# Fitting a minibinder to a sialate O-acetylesterase domain protein

This site on a sialate O-acetylesterase domain-containing protein from Flavobacteriaceae mixes exposed hydrophobic side chains with charges of both signs, largely on loops. A binder has to cover the greasy patches without stranding the polar groups beside them.

Target: MKFGFVLFLFSFLLACTPQDLELDDPIIIVVAGQSNAVGAGNAAESATGLKNCFEYNSILNAITPLQDPVGQVDLGFEQAVTGSLSPSLALNLSKITNQEILIVQCAKGGSALHPLAEQNNWGVWGKTGGLLSNSYRKIDRALSKIAESSNSQPKLNAIIWSQGENDGEAIGKGKLTRLQYKSSLQKLINNYRNKYGAALPFIIVETGRNVSCRICDSGFEIVRQVQREVADEDNYTFIGYSETEYFEQRNWLQDPVHYNQTALNHIGETLANFLVASQIDIY

Starting 65-residue binder: SAREDFIRFLEQQIEQLREFLKNNKNLSPEQKEFIRKDIEELEKELEKAKNSDDDFDDDDDDWYD

The two are predicted to dock like this:
């Protein structure tokens, strides 16, 4: 062995200037919400071969190749630790549409939709100066960046929303009512549409379970019910993924509330198929 | 309060961007300038938030139906 010994070198190549690519008229998808939208999976098991898949990097104001971990610690948002749903979503969507896909990550672990569900000052979507406002800043920068290289006006094609765990816990514990949560979800959707278009598709990944807290879990069920009601009552709001409730029995949870990479890949693939099959205008 | 939360957000954001500049030596001149301008804009927002007595929370009331 003594002369066949191979040092495993970490690639120091590679302190190159970070990439900044130019895209013309990509499909632009926001992935927003809390920790399951951030991604707590495993990058090593995430989708690969992402030829036509890109991410907006808000720190650099750059379009970079999409790769887990996605996201940036910027504008109140987080980076995946370490795998997410976004590579699977973008890969499958690019394969079906034969289009370039731009992902904009707007997710913060532990964040709440309604202020009464806020914990540890981790962030709230539904208040002035909160995560909704920060998402506007990131999305607007991404749209402006694409406009520099595009022959047409870029538009936001859809929002993927994976959030509700904090609000479900608050509901289960009696700190937030079902009606308060429903109203906040409707207001979030209306705010995005007031800014990005009245028919902007809002695609919900149903909130899963909390398998270690029965009272919290009852609130998670209420969140799922409200998500379905809002989708039924709104022509441009959709349940894009409804299987999260069954992840425990599939061994697709890595802890009581967080999805493993198998689940995240399945969510991404299912969302891509849903976007195309539902005839949502993503072109 | 929403004002105190926004001030803390701005301070944290500025600190994170400064650390990013310090720790990433291979940025292009354009990338460095973007980050510096972003910090500068956030610093202006921070000063405005600290010194303003204007109603900072008008939109929050709409979320408490």

All structures and binding outcomes here were computed, not measured.

In the starting model, the binder's first helix lay along the target's Asp74–Gly76 loop, both helices met target Ile59, and the second faced target Arg137 and Arg141. An acidic tail placed binder Trp63 against target Leu132, Lys187 and Leu188.

## Asparagine in place of Asp62

This variant came out ahead of the starting design in the prediction. Binder Asp62 had made a backbone hydrogen bond to target Lys187, whereas asparagine only grazed Thr128. Elsewhere, binder Phe9 left target Gly76, and binder Asp5 moved away from target Glu118. Relief of that like-charge repulsion may have helped, as might a less acidic tail. The variant became the running best.

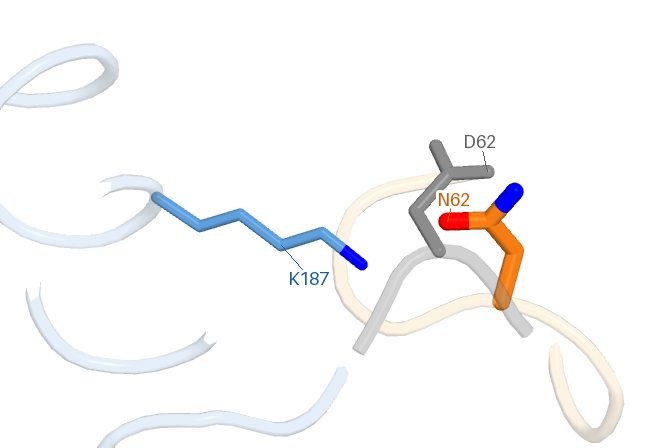
Asparagine in place of Asp62 near Lys187, with the old side chain gray, the new one orange and target residues blue. Each close-up shows one of several predicted models, with close polar atoms joined by dashes; the discussion ignores those that don't recur across predictions.

## Methionine in place of Leu27, asparagine in place of Asp65

The pair was predicted to weaken binding greatly, and no reliable pose emerged. Binder Leu27 had only brushed target Pro18 and Leu60, and Asp65 had brushed Thr128. Such light contacts did not explain the setback.

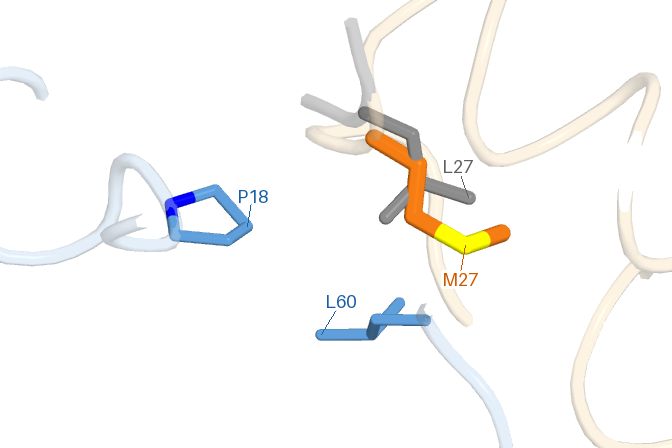
Methionine in place of Leu27, with target Pro18 and Leu60.

## Tyrosine in place of Phe9, tryptophan in place of Phe34

This variant fell far behind in the prediction, with no dependable placement. Binder Phe9 had rested on target Leu75 and Asn134, and Phe34 on Ile59, Asn61 and Arg141. Both substitutions added bulk and a polar group, which snug contacts may not have accommodated.

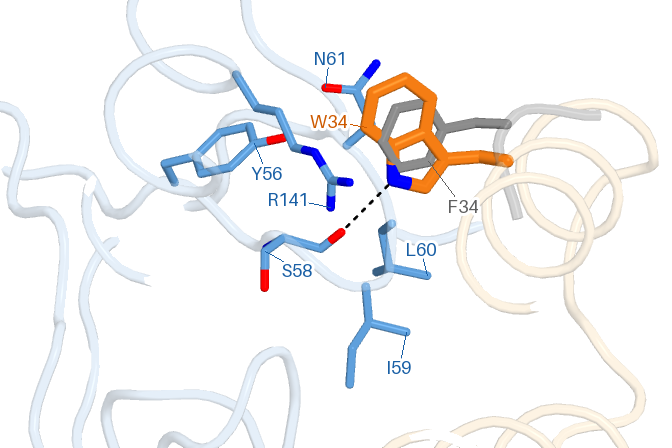
Tryptophan in place of Phe34, with target Tyr56, Ser58–Asn61 and Arg141.

## Glutamate in place of Arg8, phenylalanine in place of Tyr64

Predicted binding was essentially unchanged, so the running best stayed. The charge reversal removed only a glancing contact with target Asn121. Binder residue 64 moved from target Asn191 to His114, Pro115, Gly126 and Lys127, suggesting that the tail had alternative resting places.

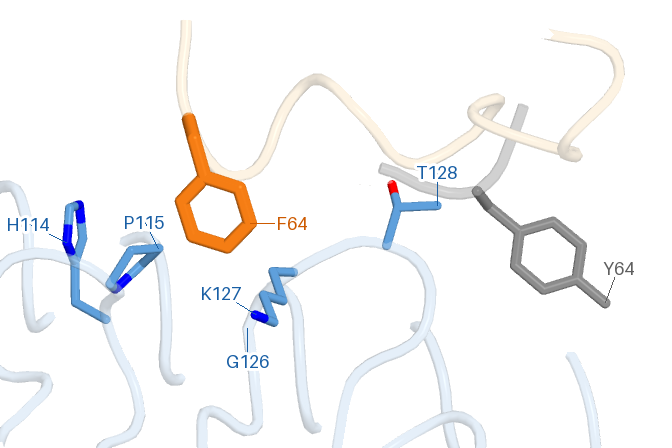
Phenylalanine in place of Tyr64 near target His114, Pro115 and Gly126–Thr128, with the old binder overlaid on the new pose.

## Aspartate in place of Glu45

This single substitution was expected to reduce affinity sharply, and the pose became uncertain. Binder Glu45 had formed a salt bridge with target Arg137. Aspartate kept the charge but was one methylene shorter, so it probably could not reach as well from the helix.

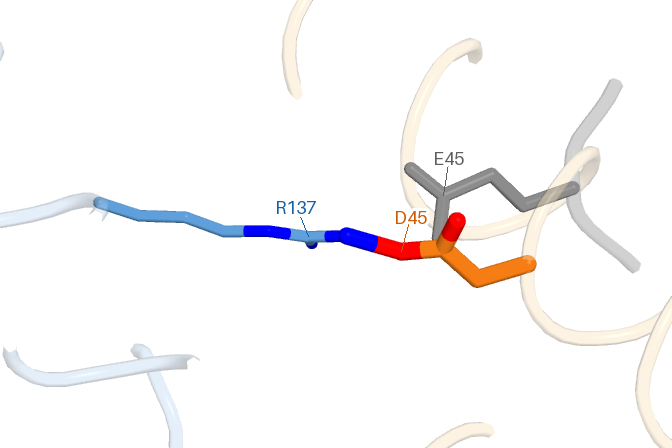
Aspartate in place of Glu45, with target Arg137.

## Serine in place of Asp5, histidine in place of Leu27

The predicted effect was strongly negative, without a trustworthy pose. In the running best, binder Asp5 formed a salt bridge with target Lys127, which neutral serine could not replace. Histidine brought polarity to the binder loop beside target Pro18 and Leu60. Either could have been responsible.

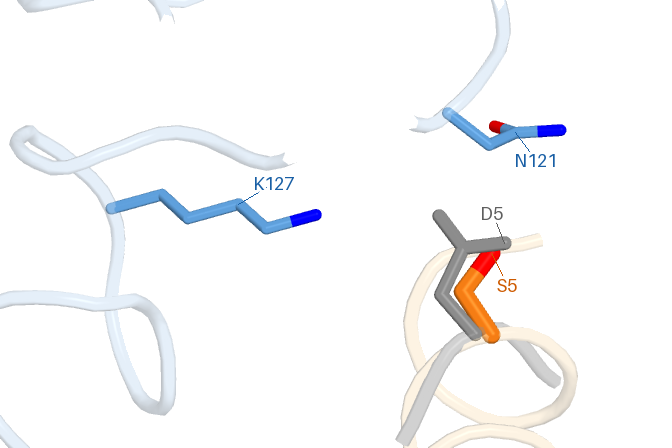
Serine in place of Asp5 near target Asn121 and Lys127, with the variant overlaid on the earlier pose.

## Tyrosine in place of Phe9, phenylalanine in place of Tyr64

This variant was predicted to bind more weakly. Binder Tyr9 kept target Leu75 but exchanged Asn134 for Gly76, while Phe64 left Asn191 and found no lasting partner. Binder Asp5 lost its bridge to target Lys127, although Leu17 gained contact with target Ile59 and Glu41 paired with target Arg137.

Tyr9 could therefore be accommodated in a pose, which hinted, without proving it, that Trp34 had contributed to the earlier, larger loss.

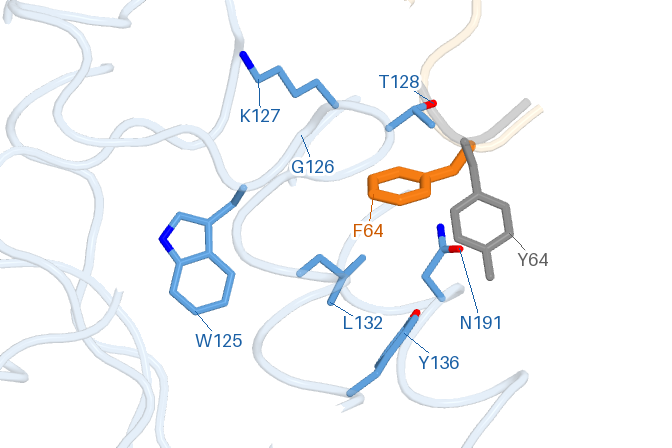
Phenylalanine in place of Tyr64, with target Trp125–Thr128, Leu132, Tyr136 and Asn191.

## Methionine in place of Gln16, valine in place of Phe34

The prediction put this pair far behind and offered no credible pose. Binder Gln16 had only skimmed target Val73, but Phe34 had spanned Ile59, Asn61 and Arg141. Valine would cover much less surface and suits helices poorly, making it the likelier cause, though it was not tested alone.

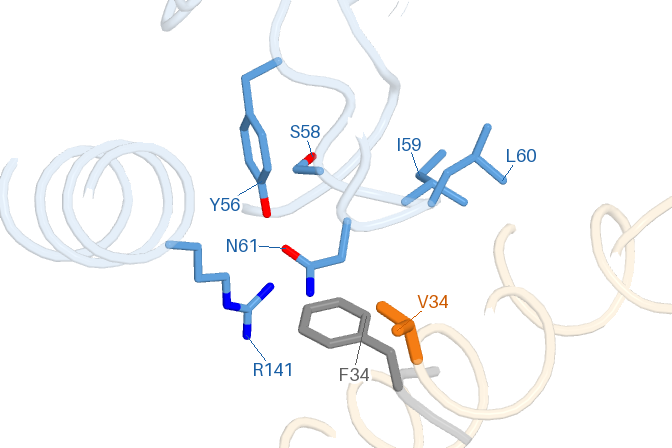
Valine in place of Phe34, with target Tyr56, Ser58–Asn61 and Arg141.

## Tryptophan in place of Gln13, serine in place of Asn26

Binding was predicted to weaken severely, and the binder had no well-defined placement. Its Gln13 had hydrogen-bonded to target Asp74 and the backbone of Leu75, a role that a bulky indole would struggle to fill. The smaller serine may also have given up Asn26's contact with target Cys16.

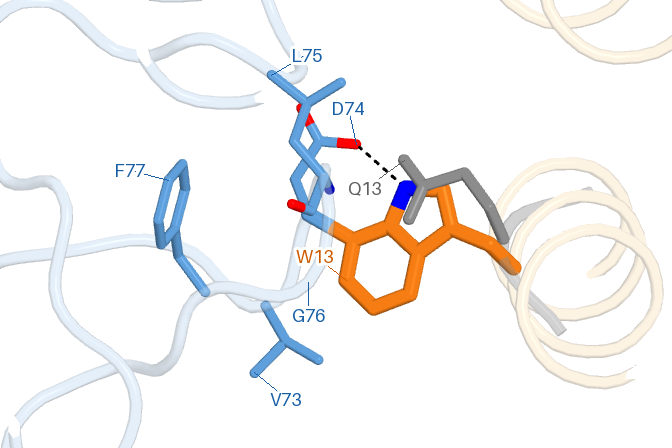
Tryptophan in place of Gln13, with target Val73–Phe77.

## Lysine in place of Phe6, asparagine in place of Gln13

Together these were expected to enhance affinity. Binder Asn13 preserved the hydrogen bonds to target Asp74 and the Leu75 backbone with a shorter amide. Phe6 had scarcely met target Gly129, and lysine made no persistent contact.

Binder Arg8, Gln16 and Leu17 now packed against target Asn121, Val73 and Ile59, respectively. The shorter amide may have let the helix settle closer, but neither substitution could be credited separately. Both joined the running best.

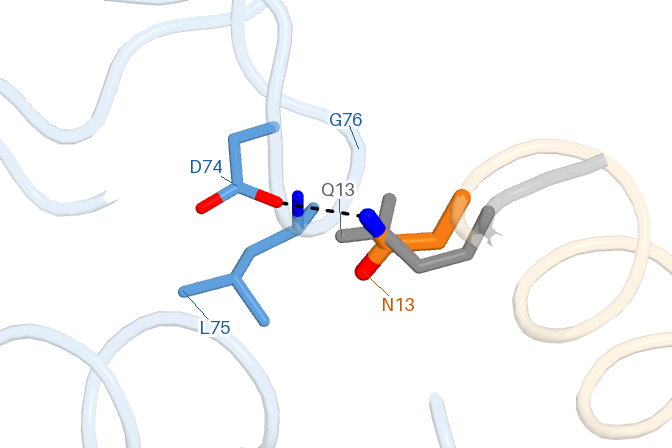
Asparagine in place of Gln13, with target Asp74, Leu75 and Gly76.

## Phenylalanine in place of Tyr64, arginine in place of Asp65

This variant finished level with the running best in the prediction and was not kept. Binder Tyr64 had lain against target His114, Pro115 and Gly126, and Asp65 had formed a salt bridge with Lys187. Neither replacement held a steady contact, suggesting that the tail's tip contributed little.

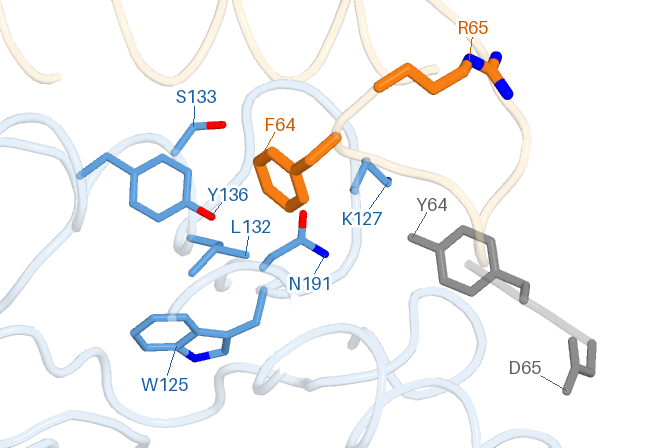
Phenylalanine and arginine in place of Tyr64 and Asp65 near target Trp125, Lys127, Leu132, Ser133, Tyr136 and Asn191, with the old binder overlaid on the new pose.

## Glutamate in place of Asp59

The predicted effect was neutral, and the running best stood. Binder Asp59 had rested against target Thr128. The longer glutamate lost that contact at no apparent cost.

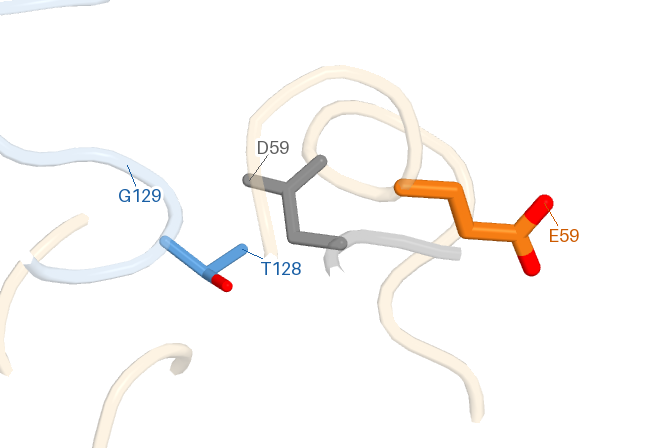
Glutamate in place of Asp59, with target Thr128 and Gly129.

## Asparagine in place of Asp59

Expected affinity hardly moved, and aspartate was retained. The binder's asparagine just touched target Thr128. Neither this charge nor close packing here seemed necessary.

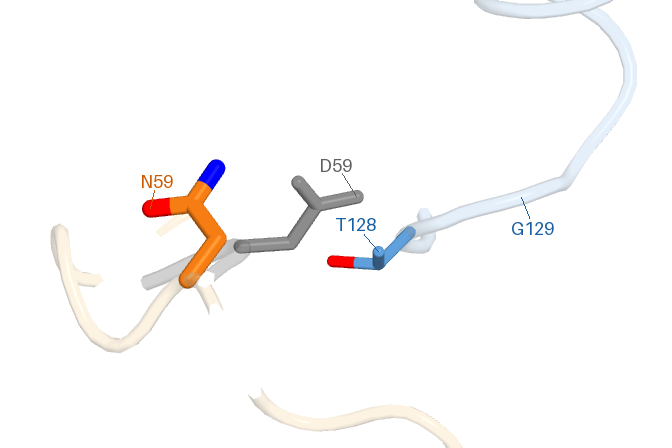
Asparagine in place of Asp59, with target Thr128 and Gly129.

## Tyrosine in place of Phe20, isoleucine in place of Asp60

This variant was predicted to bind more tightly. Binder Tyr20 covered target Ile59 and Leu60 as phenylalanine had. Binder residue 60 had no stable partner before or after, and Trp63 lost contact with target Asn191. The contacts did not explain the gain, which could have come from the added hydroxyl or the reduced tail charge. Both substitutions were carried forward.

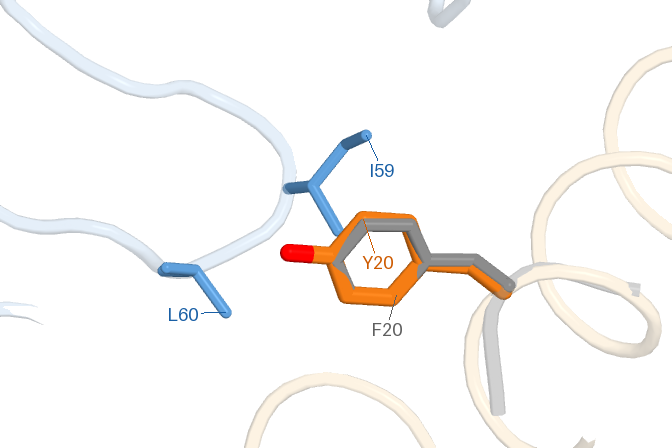
Tyrosine in place of Phe20, with target Ile59 and Leu60.

## Glutamate in place of Gln31, phenylalanine in place of Tyr64

These substitutions came out behind in the prediction. Binder Glu31 still touched target Leu60 but lost glutamine's hydrogen bond to the Pro18 backbone, probably because a carboxylate cannot donate one to a carbonyl. Binder residue 64 moved from target His114, Pro115 and Ser184 to Leu132, Lys187 and Asn191.

The pose shifted, separating binder Phe9 from target Leu75 and Asn134, and binder Leu27 from target Pro18. Phe64 had appeared in neutral variants too, so suspicion fell more on Glu31.

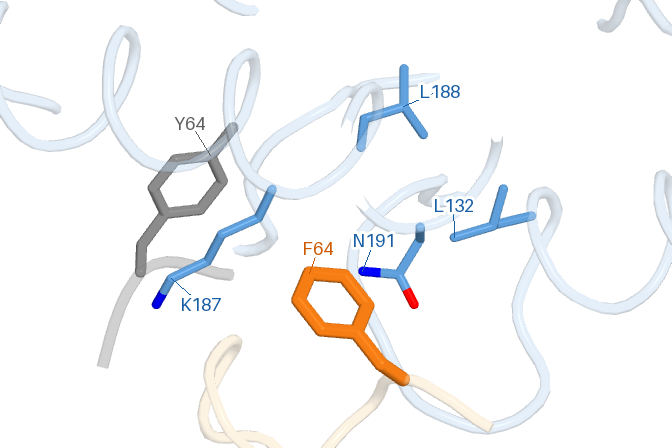
Phenylalanine in place of Tyr64 near target Leu132, Lys187, Leu188 and Asn191, with the old binder overlaid on the new pose.

## The resulting design

The best design overall carried Lys6, Asn13, Tyr20, Ile60 and Asn62. It came out far ahead of the start in the prediction, with a confidently modelled interface.

Final binder: SAREDKIRFLEQNIEQLREYLKNNKNLSPEQKEFIRKDIEELEKELEKAKNSDDDFDDDIDNWYD

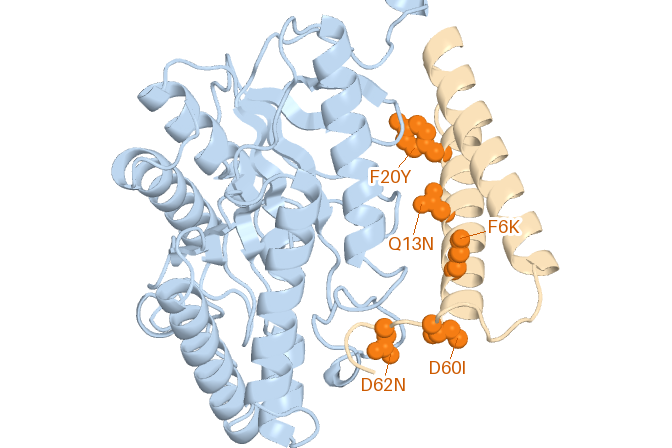
The final complex, with the target pale blue, the binder pale orange and substituted side chains as orange spheres.

## What this target wants

The predictions favored hydrophobic cover around target Ile59 and Leu60, supplied by binder Leu17, Tyr20, Phe34 and Ile35. Binder Phe9 covered target Leu75, and Trp63, never varied, lay against target Leu132 and Leu188.

They also favored well-placed polar groups on the binder: an amide at 13 for target Asp74 and the Leu75 backbone, glutamine at 31 for the Pro18 backbone, and glutamate at 45 for Arg137. Binder Asp5 and Asp38 paired with target Lys127 and Arg141, though Asp38 also sat near the like-charged target Asp74.

The clearest change to avoid was shortening binder Glu45. Paired substitutions also cautioned against resizing Phe34, replacing Phe9, Leu27 or Asp5, adding bulk at 13 or putting an acid at 31. The tail was more forgiving: position 59 tolerated both replacements, and two predicted gains involved removing an aspartate nearby.